Q: What surface of the target does this minibinder cover?

A: It covers a mostly helical patch on a DUF7793 domain-containing protein from Bacteroidota. A stretch of hydrophobic side chains forms the middle, with polar and charged groups around it. All structures and binding effects discussed here are inferred by computation, not measured.

Q: The target sequence is: MKKQSFKYITIWTNDEHPDVLFSAYASKLEITLDIAHELIRSRLEFCDGKPMYVLIDFTNVKSVTKEARDYMNSPDGGLKGVLGGAFLSANVVATLFINLFLKVSPPVVPAKFFTNRVDALVWLQKIRIEKLEFA

The 90-residue binder starts as: SKLLRTLEKLKSFLVSLYEQRKDKMNEKKKKVWEEAIEVFEEAIKKAKAGKSDDEIIEEFLEGMEEVGKKYGYFEVLEEIAEALEKFVNQ

How do the two meet?

A: Binder helices 1, 3 and 4 lie against the target's hydrophobic stretch from Val92 to Val104. At the edges, the binder's Glu58 and Glu85 form salt bridges with the target's Arg69 and Lys103, respectively. Each variant is compared with the working design, the best sequence so far, which is initially this one.

Q: What does L84I+N89S do?

A: This variant ranks far lower and is set aside. In binder helix 4, Leu84 rests on the target's Leu100, and Asn89 hydrogen-bonds to the target's Lys103. With the substitutions, no reliable binding arrangement emerges. Isoleucine branches closer to the backbone and serine has less reach, so either could disturb a contact, but their effects cannot be separated.

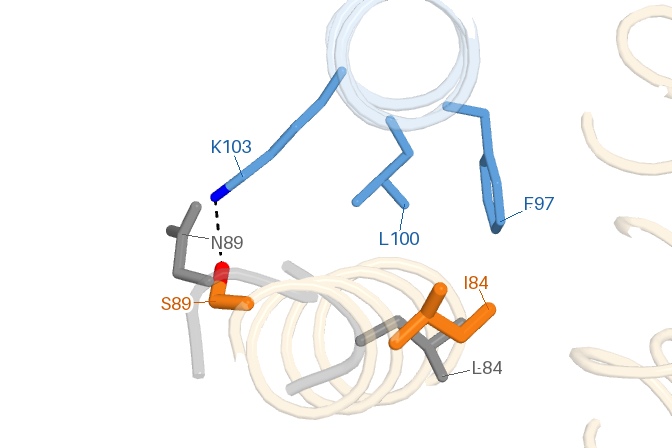
L84I+N89S is shown with target Phe97, Leu100 and Lys103, with old side chains gray, new ones orange and target residues blue. Throughout, dashed lines are the polar contacts of just the one model drawn; the discussion ignores those that don't recur across predictions.

Q: How about M64F?

A: It is expected to hurt badly, so methionine stays. Met64, in binder helix 3, lies against the target's Phe97, whereas the variant cannot be placed on the target with confidence. A rigid ring may not fit where a flexible methionine does.

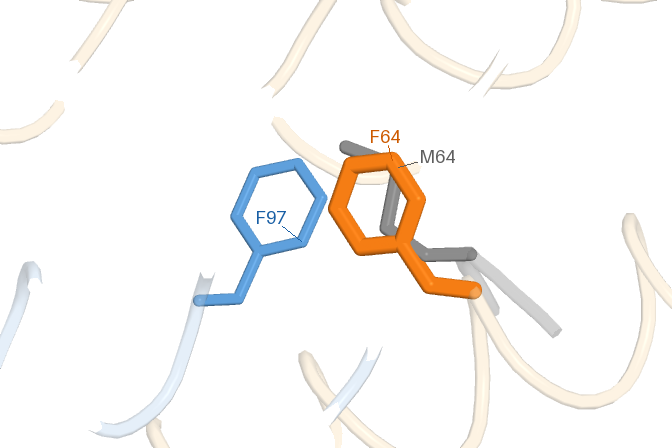
M64F is shown beside target Phe97.

Q: What happens with L77V?

A: The ranking hardly moves, and leucine is retained. Leu77, in binder helix 4, touches the target's Val93. Valine keeps that contact and adds the target's Phe97, while binder Asn89 settles against target Lys103. The position seems to tolerate a smaller hydrophobic residue without benefiting from it.

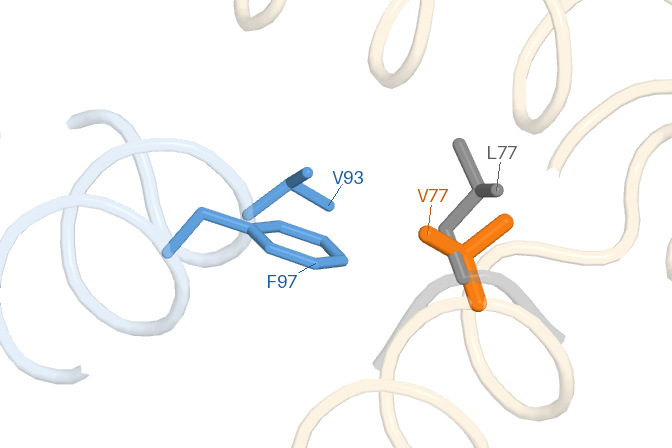
L77V appears with target Val93 and Phe97.

Q: And L61I?

A: By the model, it is about as likely to bind, so it is not adopted. Leu61, in binder helix 3, meets the target's Ile98, and isoleucine also reaches the target's Ala94 and Phe97. Binder Ile57 picks up target Phe101 too. Touching more residues does not necessarily mean fitting better.

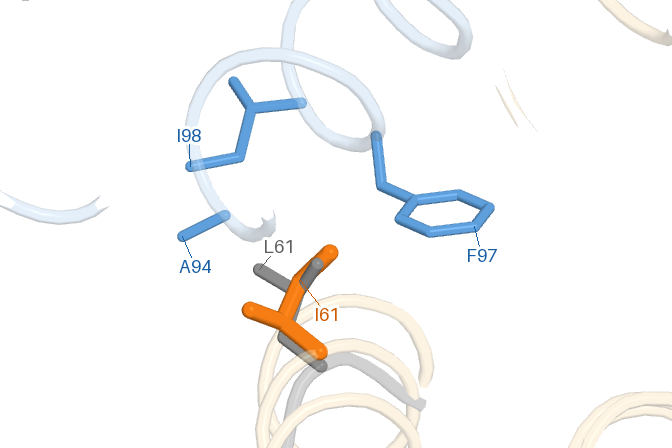
L61I is drawn among target Ala94, Phe97 and Ile98.

Q: What comes of E58Q+L84R?

A: The pair makes binding far less likely, by the model, and is dropped. The variant has no dependable placement from which to read new contacts. Glutamine removes the charge that binder Glu58, in helix 3, offers to target Arg69. Arginine puts a charge where binder Leu84 meets the hydrophobic target Leu100. Burying that charge is a plausible cost, though neither substitution is tested alone.

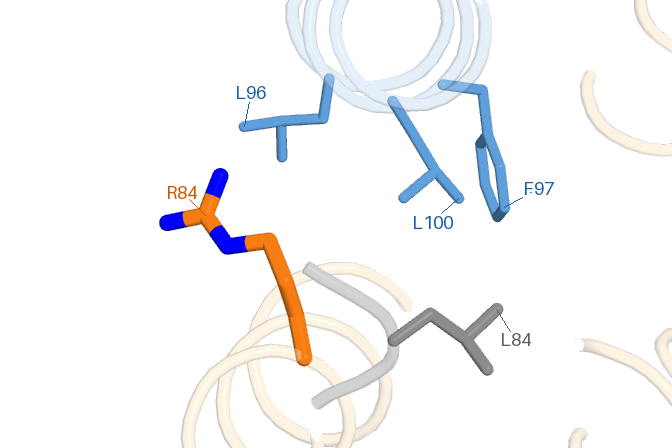
L84R is shown near target Leu96, Phe97 and Leu100, with the variant laid onto the earlier design's pose.

Q: How does V88A fare?

A: It ranks far lower, and valine stays. Val88, near the end of binder helix 4, nestles among the target's Leu100, Lys103 and Val104. With alanine, the predicted complex becomes uncertain. A lone methyl group is probably too small to fill that space.

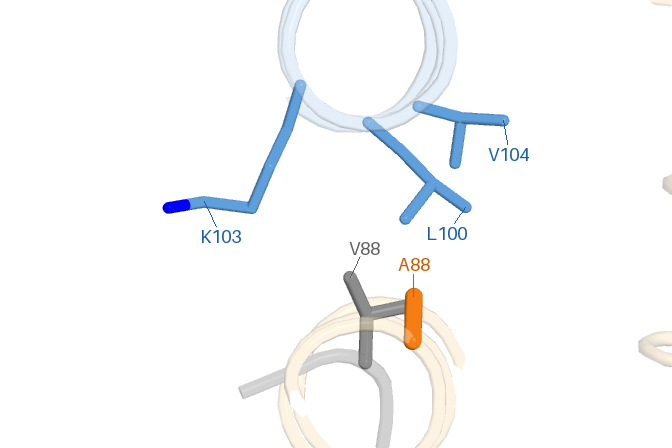
V88A is shown with target Leu100, Lys103 and Val104.

Q: What about T6K?

A: This substitution is expected to help, and it enters the working design. Thr6, in binder helix 1, leans on the target's Val104. Lysine preserves that contact and adds a hydrogen bond to the same residue's backbone. Its long carbon chain can lie along a hydrophobic group while its amine reaches a carbonyl, which may explain the gain. Elsewhere, binder Ile57 and Leu61 gain contact with target Phe101 and Phe97, respectively, while binder Val88 loses touch with target Leu100.

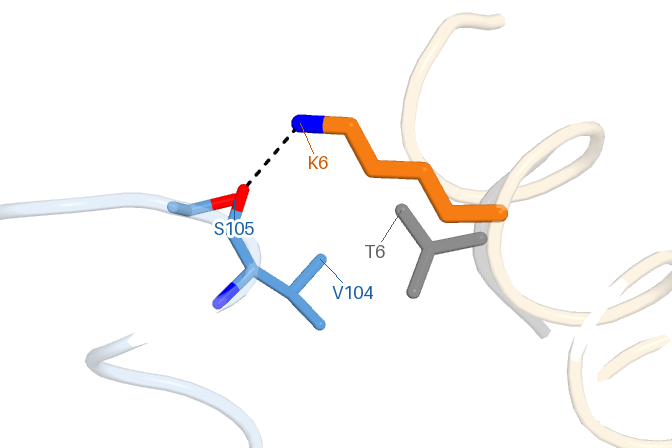
T6K appears beside target Val104 and Ser105.

Q: What is the effect of E65D?

A: The variant ranks far below the working design, so glutamate remains. Glu65, in binder helix 3, hydrogen-bonds to the target's Asn91, and aspartate does too, so the contacts do not explain the drop. Aspartate's shorter reach or lower preference for helices might contribute.

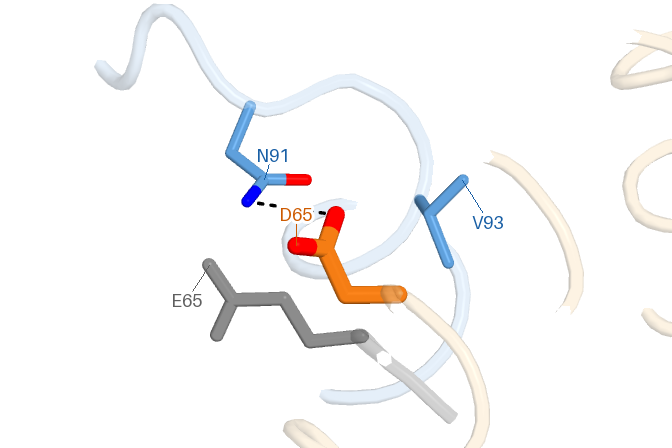
E65D is drawn with target Asn91 and Val93.

Q: Where does E78I+N89D land?

A: It ranks higher, and both substitutions, in binder helix 4, are carried forward. Glu78 touches the target's Leu96, whereas isoleucine spreads over the target's Val92, Val93 and Leu96, a natural match for that nonpolar patch. Binder Asn89 by now only grazes target Lys103, and aspartate forms a salt bridge with it. Packing is lost between binder Leu61 and target Phe97, and between binder Glu85 and target Lys103. Either substitution, or both, could account for the gain.

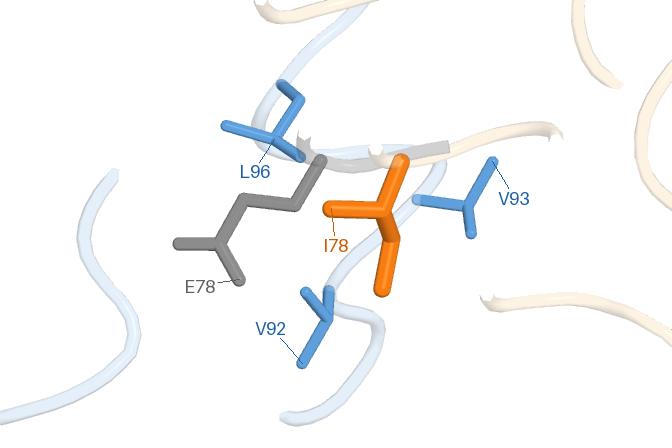
E78I is shown against target Val92, Val93 and Leu96.

Q: What does L61I do in this new background?

A: Again it ranks about level, and leucine stays. As before, isoleucine extends the contact from the target's Ile98 to its Ala94 and Phe97. The two similarly sized aliphatic residues look interchangeable here.

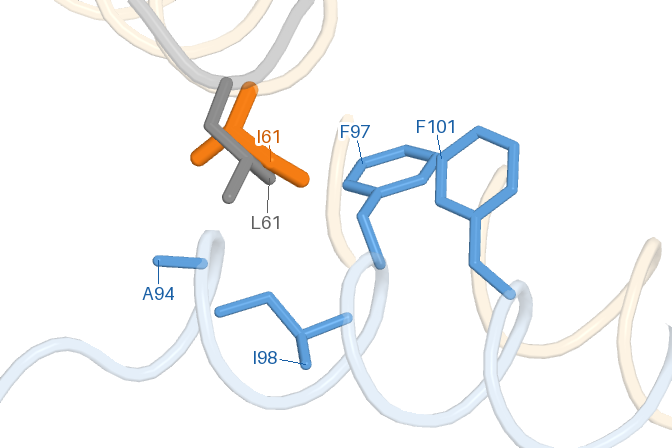
L61I appears with target Ala94, Phe97, Ile98 and Phe101.

Q: And L61F, at the same position?

A: Phenylalanine is expected to hurt and is not kept. It retains leucine's contact with the target's Ile98 and adds the target's Phe97 and Phe101. Aromatic neighbors might seem ideal, but the larger, flatter side chain may sit less comfortably than leucine or isoleucine.

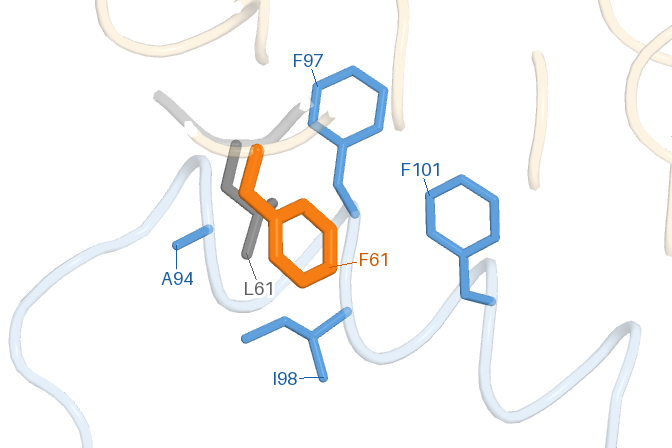
L61F is drawn among target Ala94, Phe97, Ile98 and Phe101.

Q: How does K6R compare?

A: It is expected to make little difference, so lysine is retained. Both residues lie against the target's Val104 and hydrogen-bond to its backbone. That fits the idea that this binder position benefits from a long, positively charged donor with more reach than threonine.

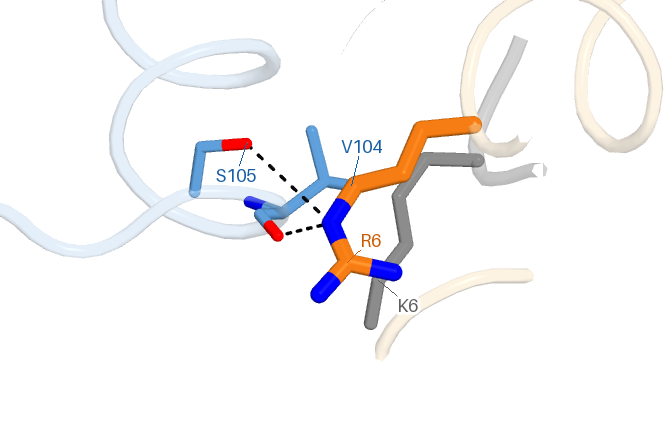
K6R is shown next to target Val104 and Ser105.

Q: What follows from E58Y?

A: The variant is more likely to bind, by the model, and becomes the working design. Binder Glu58 both rests against the target's Arg69 and forms a salt bridge with it. Tyrosine gives up the bridge but keeps the packing. An aromatic ring can offer arginine a broad, favorable surface, perhaps worth more here than an exposed charge pair, though the contacts alone do not establish that.

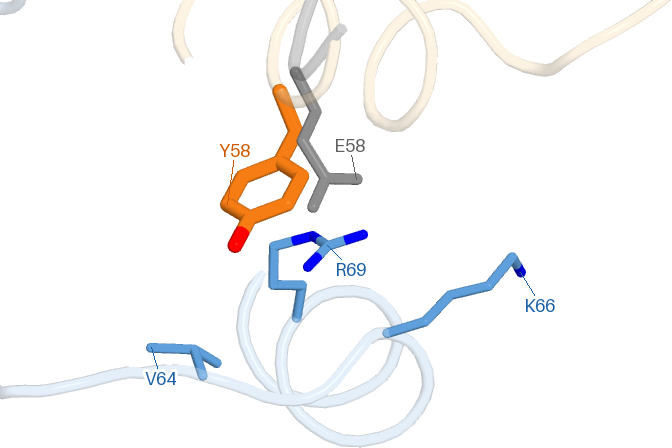
E58Y appears with target Val64, Lys66 and Arg69.

Q: What about E55L+L61Q?

A: Together they are expected to hurt greatly, and neither is kept. In binder helix 3, Glu55 lies against the target's Lys66, while leucine there finds no consistent partner. Binder Leu61 sits on the target's Ile98, but glutamine only brushes that residue and the target's Ala94. A polar amide probably suits this hydrophobic spot poorly, although the change at binder position 55 may share the blame.

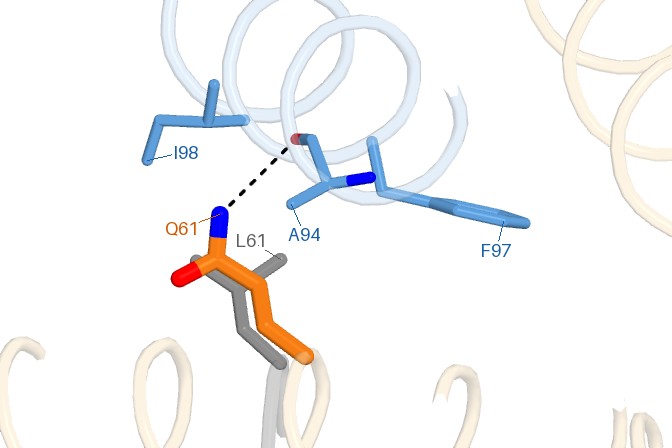
L61Q is drawn with target Ala94, Phe97 and Ile98.

Q: How does F60V turn out?

A: It ranks about the same, leaving phenylalanine in place. Phe60, in binder helix 3, contacts the target's Phe97 and Phe101, and valine reaches only the latter. Meanwhile, the binder's Phe40 and Leu61 take up contact with target Phe97, which may compensate for the missing ring.

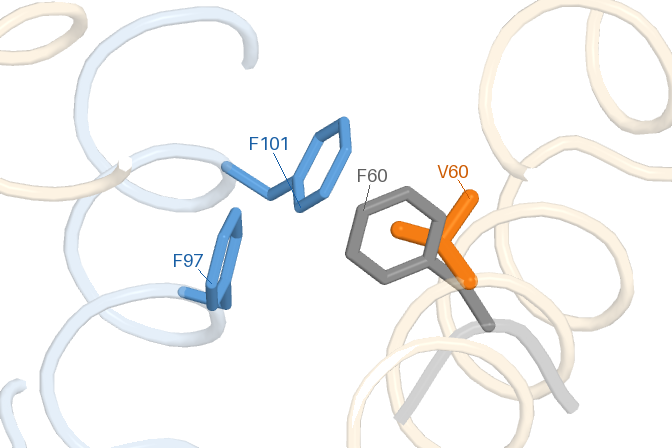
F60V is shown beside target Phe97 and Phe101.

Q: And I80T?

A: Binding is about equally likely, by the model, and isoleucine stays. At this position in binder helix 4, both residues make only glancing contact with the target's Phe97. The position probably contributes too little to the interface for the added polarity to matter.

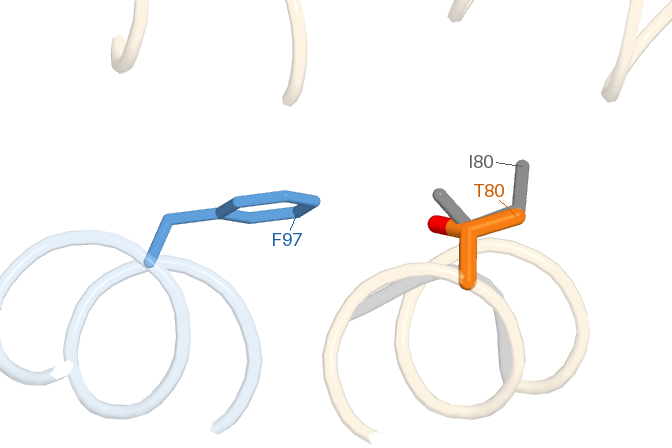
I80T appears near target Phe97.

Q: Which design ranks highest overall?

A: The one carrying T6K+E58Y+E78I+N89D. It ranks far higher than the start, and its interface is predicted with confidence.

Its sequence is: SKLLRKLEKLKSFLVSLYEQRKDKMNEKKKKVWEEAIEVFEEAIKKAKAGKSDDEIIYEFLEGMEEVGKKYGYFEVLIEIAEALEKFVDQ

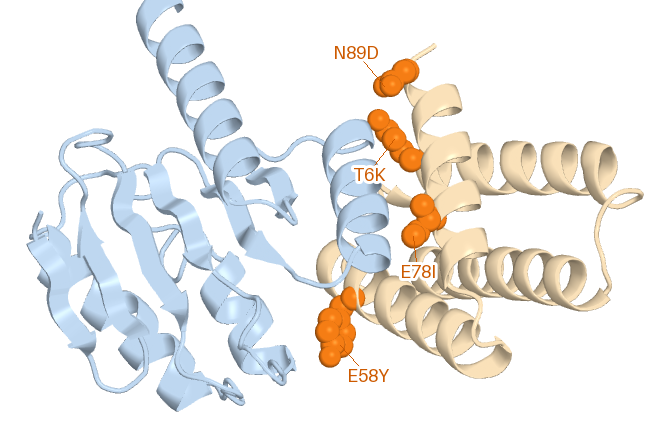
The whole final complex is shown with the target pale blue, the binder pale orange and side chains that differ from the start as orange spheres.

Q: What does this target want from a binder?

A: The predictions favor a closely fitted hydrophobic center. Binder Leu3, Leu7, Ile57 and Phe60 cover target Phe101, while binder Leu61 and Met64 meet target Ile98 and Phe97, respectively. Along binder helix 4, Phe74, Leu77, Ile78, Ala81, Leu84 and Val88 follow the target from Val92 to Val104. Among the residues tried, the binder does best with leucine or isoleucine at 61, flexible methionine at 64 and the bulk of valine at 88. Its positions 60 and 77 accept valine, and 80 accepts threonine.

Around the edge, the predictions favor lysine or arginine at binder position 6 beside target Val104, tyrosine at 58 against target Arg69, and glutamate at 65 for target Asn91. Binder Glu85 and Asp89 offer negative charge to target Lys103, though the evidence for binder Asp89 and Ile78 comes only as a pair.

They argue against phenylalanine at binder positions 61 or 64, alanine at 88 and aspartate at 65. Replacing binder Leu84 or making position 61 polar also looks risky, with the caution that those changes appear only alongside other substitutions.